Designing a minibinder against a bacterial rubrerythrin family protein

A lone tryptophan sits toward one end of the binding site on our target, a bacterial protein of the rubrerythrin family. From there the site runs along helices bearing aromatic, aliphatic and charged side chains to a loop with a tyrosine. The binder is a helical protein of 94 residues.

Target sequence: MTEFKGSKTEANLQTAFAGESQARNKYDYFASKAKKEGYEQIAAIFQETALNEKEHAKLWFKHLQGGSIHDTADNLRQAYEGE

Starting binder: MEEELEEFLKSYEKVLKRLKGGLKELKKRPVSKEIKEDFEEVLEDVEEDIKTKKKMIKYLKENDYEDLEETAKKQLKEAKQIEKVFKELLEASS

A model of the two together, with the target as the first chain:
């Protein structure tokens, strides 16, 4: 079993989470600018990109805050191997 | 699972429809320099995100997190869709 805490991979996940959280706020601001300039579809593109980053970050935040990444892997492996 | 592929295709179709609308707006008039710079920043961010997702997928594979590996692969595909969108918006803004 590979130790996750303190690993290079934990650091990579923390970096991904921080970047995705910061990107979400920034892209909402970009959407606001585009909308003020009358670009409704472009504003929607920025907003939808921000929502995508929020959903991505939510998964990794759950993992970093002690979500059960190990249990999820075991559950899927069990279903796969039950053949 | 066919469910994951079907969900990806539905997401892809929504992205393309929105992109078509944005390109139509750009055809009518050019965006400001500030908005063009915002496109560039998103593109830079997403290209870095793609690199990070590839590292995450390698970790998840090497440590037998098969379910999360598949989730990370889906996120990588979505990041590549975003990359394509902003490359096309930038090209249309030139």
């Amino acid at each position: 079993m590979t130790e996750f805490k303190g690993s290079k991979t934990e650091a990579n996940l923390q970096t991904a989470f921080a970047g995705e959280s910061q990107a979400r706020n920034k892209y909402d601001y970009f959407a606001s600018k585009a909308k003020k300039e009358g670009y409704e579809q472009i504003a929607a593109i920025f907003q939808e990109t921000a929502l995508n980053e929020k959903e991505h970050a939510k998964l990794w935040f759950k993992h970093l805050q002690g979500g059960s990444i190990h249990d999820t892997a075991d559950n899927l492996r069990q279903a796969y191997e039950g053949e | 699972m066919e469910e994951e592929l079907e969900e990806f295709l539905k997401s892809y179709e929504k992205v393309l429809k929105r992109l078509k609308g944005g390109l139509k707006e750009l055809k009518k008039r050019p965006v400001s320099k500030e908005i063009k710079e915002d496109f560039e920043e998103v593109l830079e961010d997403v290209e870095e995100d793609i690199k990070t997702k590839k590292k995450m997928i390698k970790y998840l594979k090497e440590n037998d997190y098969e379910d999360l590996e598949e989730t990370a692969k889906k996120q990588l595909k979505e990041a590549k869709q975003i990359e394509k969108v902003f490359k096309e918006l930038l090209e249309a803004s030139s």

Each variant is made from the best design so far, the working design, and compared with it. Edits always refer to the binder. All structures and effects on binding are computed, and none has been tested experimentally.

The variant containing E25F, E41L and I82E is predicted to bind more loosely. Binder E25, in helix 2, hydrogen bonds to the backbone of target E40, Q41 and I42, while phenylalanine only rests against target Y39. E41L gives up a salt bridge to target K26, and I82E gains a hydrogen bond to target N52 but puts a negative charge near target E53. Any of the three could be responsible.

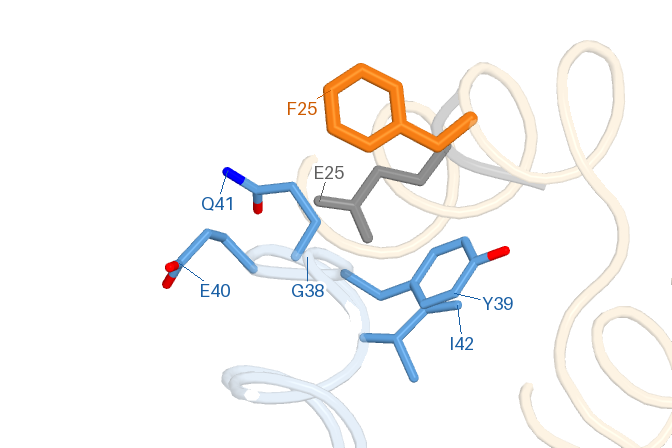
E25F beside target Y39, E40, Q41 and I42, with the old side chain in gray, the new one in orange and target residues in blue. Here and below, any dashes link polar atoms that lie close in one sampled model; the discussion ignores those that don't recur across predictions.

Next come L26K, E78D and L89M, and predicted affinity worsens sharply. In the working design, the two leucines touch target I42 and I45, and binder E78 hydrogen bonds to target H56. The variant cannot be placed reliably on the target, so its contacts are unknown. A charged lysine beside the nonpolar target I42 is one plausible cost.

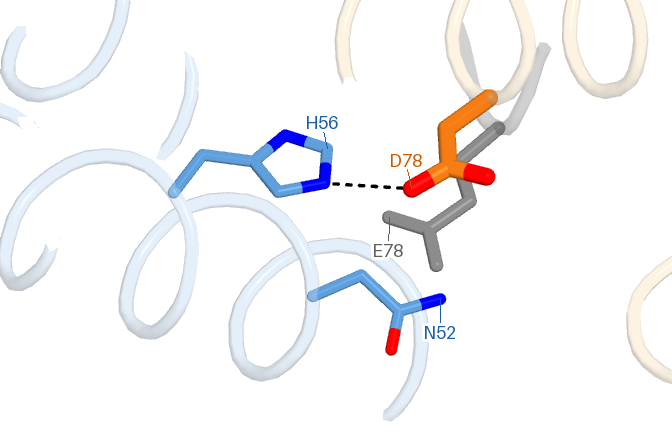
E78D with target N52 and H56.

The modeled interface with G21E, V42M and D45Y is far worse than the working design's. G21E adds packing against target Q41, but V42M loses contact with target Y27, and D45Y trades a salt bridge to target K26 and a hydrogen bond to Y27 for packing alone. The binder also shifts, perhaps because helix 3 has little room for larger side chains here.

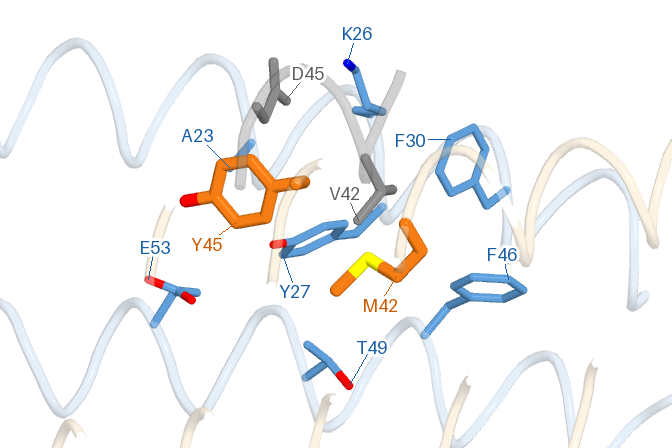
V42M and D45Y among target A23, K26, Y27, F30 and F46.

Given V42D, M56W and Y65H, expected binding is greatly diminished. No dependable complex emerges, but the old contacts suggest a reason. Binder V42 nestles among target Y27, F30 and F46, an aromatic patch that would poorly compensate aspartate for shedding its water. M56W also adds bulk beside target W60, whereas binder Y65 has no consistent contact to lose at this stage.

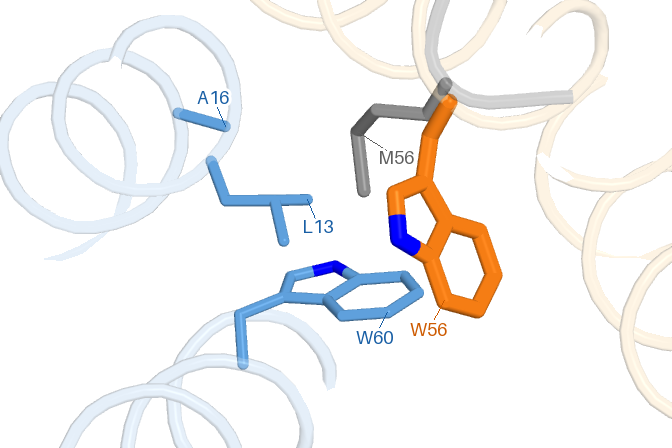
M56W, overlaid on the working design's pose, with target L13, A16 and W60.

Q75L seems to diminish predicted affinity. From helix 4, both glutamine and leucine lie against target H56 and W60, but only glutamine hydrogen bonds to the tryptophan. Other hydrogen bonds come and go elsewhere, yet the simplest reading is that this spot prefers a polar tip.

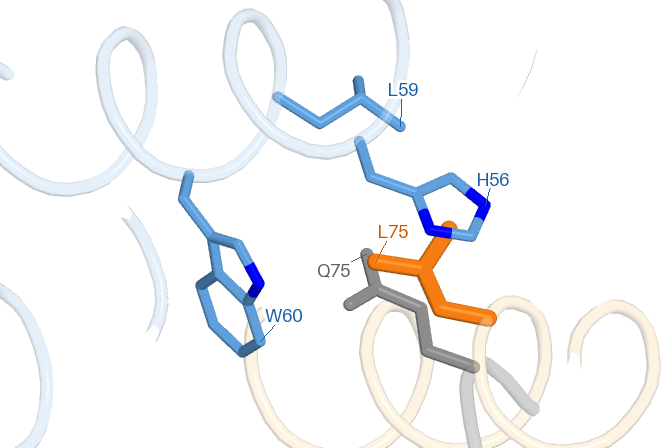
Q75L with target H56, L59 and W60.

The sequence containing F39L is predicted to bind about as tightly as before. The smaller side chain in helix 3 keeps target F46 and lets go of target I42, while new contacts elsewhere may make up the difference. The ring appears dispensable, but a tie leaves the working design as it is.

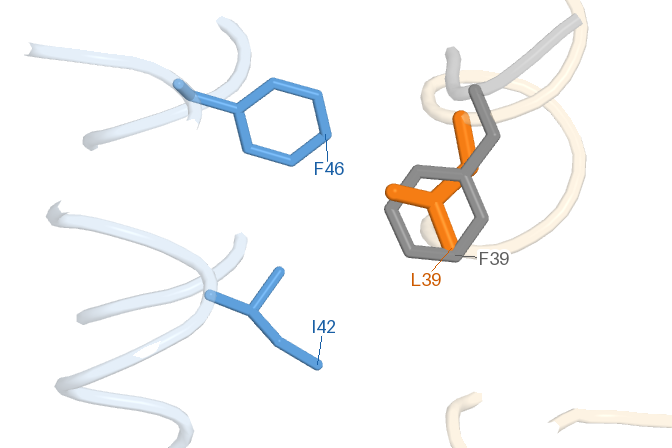
F39L with target I42 and F46.

With R29L, K53D and I82V, computed affinity falls steeply. Binder R29, in a loop, normally hydrogen bonds to target Y39 and the backbone of target E37, which a leucine side chain cannot do. K53D would turn a salt bridge with target E20 into repulsion, and I82V trims a side chain touching target T49 and N52. With no trustworthy structure for the variant, these remain suspects.

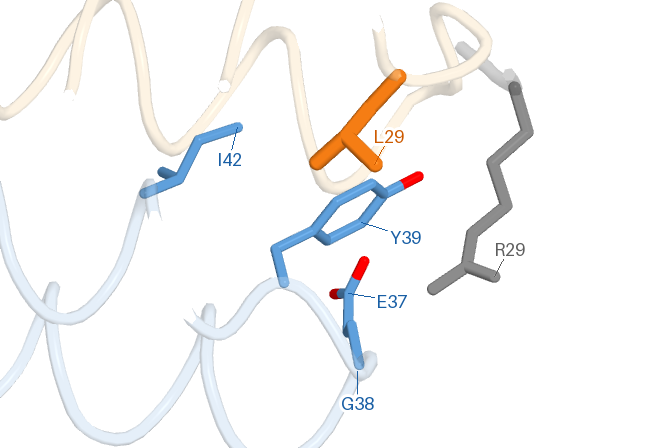
R29L, overlaid on the working design's pose, with target E37, G38, Y39 and I42.

The interface with F86Y is predicted to be better than the working design's. This helix 4 ring still lies against target I45 and F46, and now also touches target T49 and hydrogen bonds to it. The added hydroxyl probably helps by reaching a polar partner at the edge of a hydrophobic patch without sacrificing the packing. F86Y is carried forward.

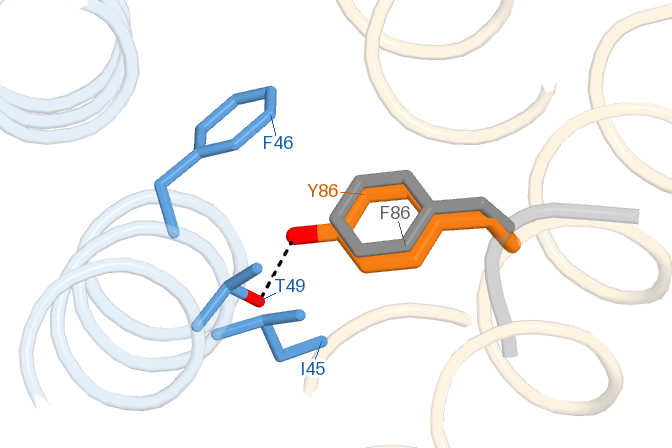
F86Y with target I45, F46 and T49.

Given R18F, P30F and D38F, we would expect much weaker binding. R18F removes a salt bridge to target E48 and D38F removes one to target K33, although both new rings find packing. P30F keeps its backbone hydrogen bond to target Y39, but neighboring binder R29 loses its own bond to that tyrosine. Taken together, the rings seem a poor substitute for the polar pairings.

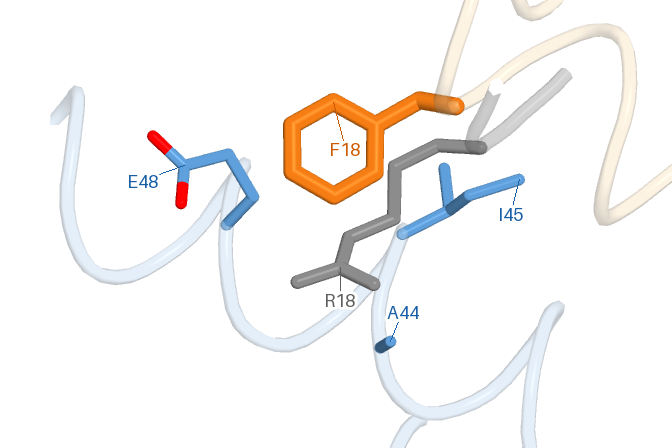
R18F with target A44, I45 and E48.

R29F, E41K and L68A together appear to cut modeled affinity severely. The variant has no convincing bound arrangement, so we can only consider what it gives up: the arginine's hydrogen bonds to target E37 and Y39, the glutamate's salt bridge to target K26, and the leucine's packing against target L13, W60 and H63.

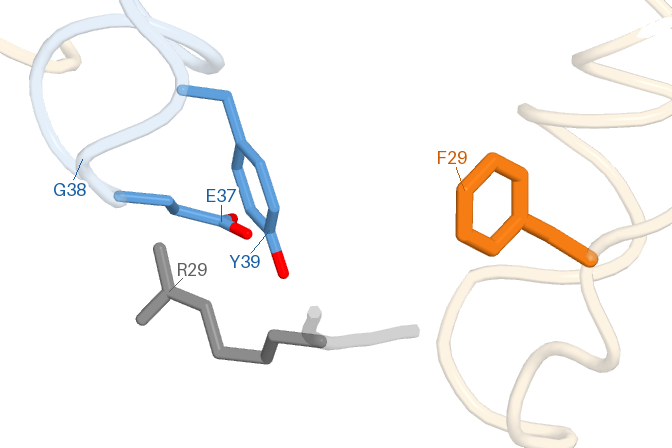
R29F, overlaid on the working design's pose, with target E37, G38 and Y39.

The variant containing Y86R is predicted to bind far more loosely. This single edit is enough to leave the binder's placement uncertain. Phenylalanine and tyrosine both cover target I45 and F46, and a flexible, charged arginine is presumably ill suited to that hydrophobic surface.

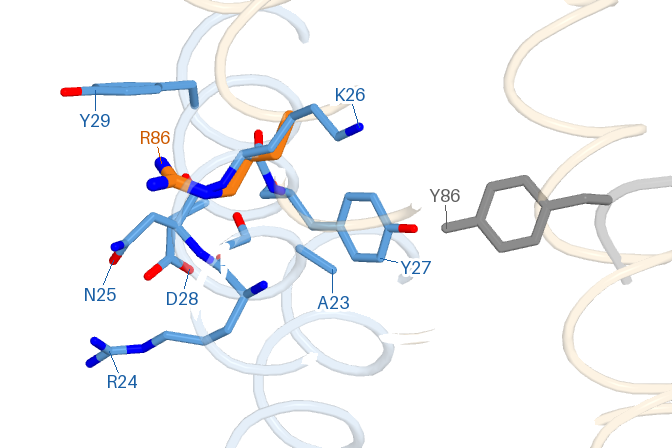
Y86R, overlaid on the working design's pose, with target residues Q22 through Y29.

Next is E25D, and predicted affinity is roughly maintained. Though shorter, aspartate makes the same hydrogen bonds to the backbone of target E40, Q41 and I42. These residues begin a helix, where exposed amide groups welcome a negative charge, so the carboxylate probably matters more than its reach. The working design keeps E25.

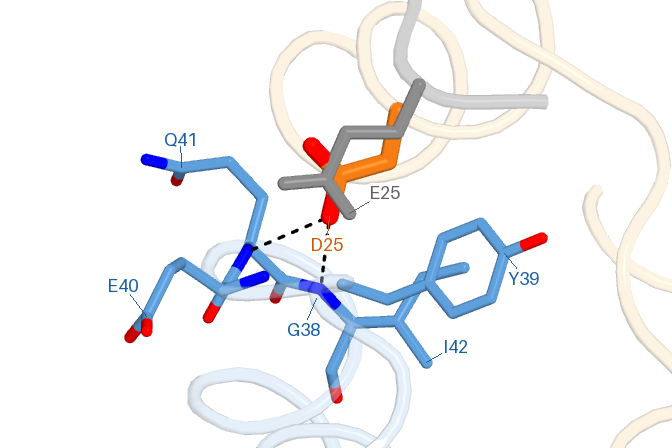
E25D with target Y39, E40, Q41 and I42.

The computed interface for S32F, E41T and V42A is much poorer than the working design's. Its new contacts cannot be read with confidence. The edits would remove a hydrogen bond to target E37 and the salt bridge to target K26, and leave less side chain to fill the target's aromatic patch, but their shares of the loss cannot be separated.

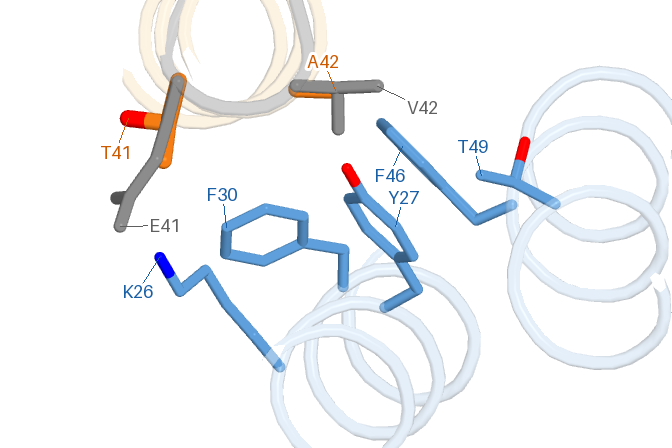
V42A and E41T with target K26, Y27, F30 and F46.

Given R29F, K53R and E78S, expected binding is far weaker. Again the binder finds no reliable position. K53R preserves the charge facing target E20, so suspicion falls more on losing binder R29's hydrogen bonds or binder E78's reach to target H56, though neither is tested alone.

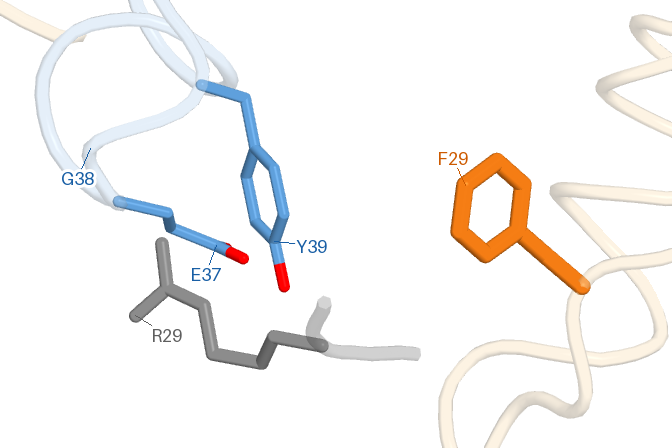
R29F in this variant, laid onto the working design's pose near target E37, G38 and Y39.

E7K, I35V and A79H together seem to enhance predicted affinity. Binder position 7, in helix 1, has no consistent target contact before or after. I35V moves its packing from target A34 and E37 to target K33. Where binder A79 had no steady partner, histidine hydrogen bonds to target E53 and H56 and leans against the latter. An unfavorable approach between binder D49 and target E53 also disappears. The histidine, able to donate and accept hydrogen bonds, is an appealing explanation, but no variant isolates it. All three edits are carried forward.

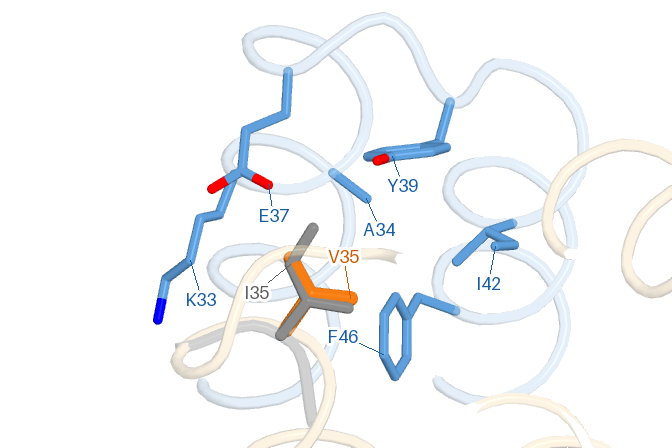
I35V with target K33, A34 and E37 and their neighbors.

The sequence containing L26F is predicted to bind more loosely. Both side chains touch target I42 from helix 2, and elsewhere binder V35 loses contact with target K33. The contacts do not clearly explain the drop, though the ring may be an awkward fit. The leucine stays.

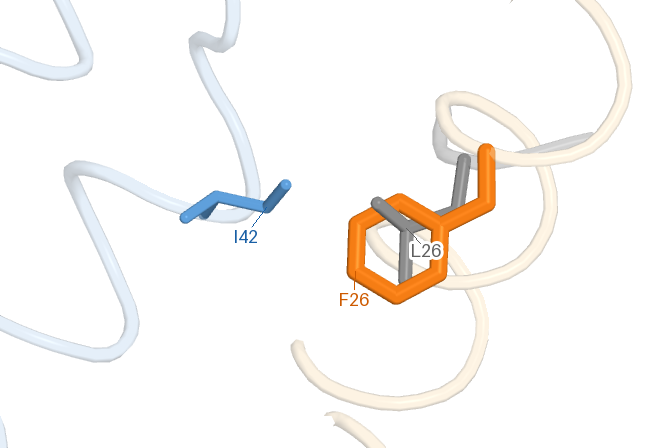
L26F with target I42.

The best design overall carries E7K, I35V, A79H and F86Y, and is predicted to bind far better than the starting binder.

Final sequence: MEEELEKFLKSYEKVLKRLKGGLKELKKRPVSKEVKEDFEEVLEDVEEDIKTKKKMIKYLKENDYEDLEETAKKQLKEHKQIEKVYKELLEASS

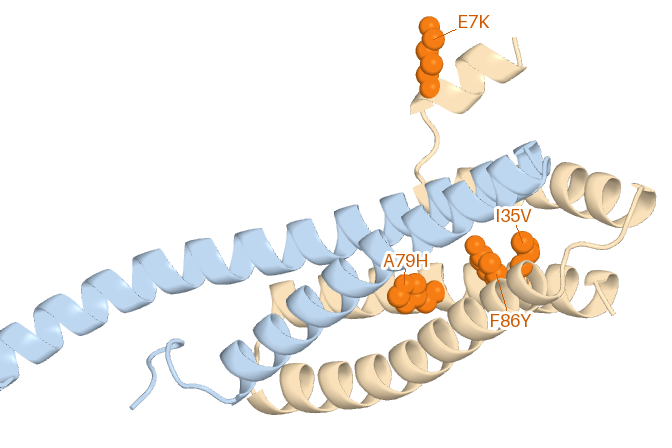
The whole final complex, with the target in pale blue, the binder in pale orange and side chains that differ from the start as orange spheres.

For this target, the predictions favor closely fitted hydrophobic contacts surrounded by specific polar ones. Binder position 86 wants an aromatic ring over target I45 and F46, preferably a tyrosine that also bonds to target T49. Leucine beats phenylalanine at binder position 26, while either serves at 39. Valine at binder position 42 appears to suit the aromatic patch, although its replacements all come with other edits.

Among the binder's polar positions, single edits support glutamine at 75 beside target W60 and allow either acid at 25, facing the start of a target helix. Grouped edits point more tentatively to arginine at 29, histidine at 79, and keeping the salt bridges made by binder R18, D38, E41, D45 and K53. The predictions discourage putting charges on the hydrophobic patches, adding like charges across the interface, and trading hydrogen bonds or salt bridges for nonpolar bulk.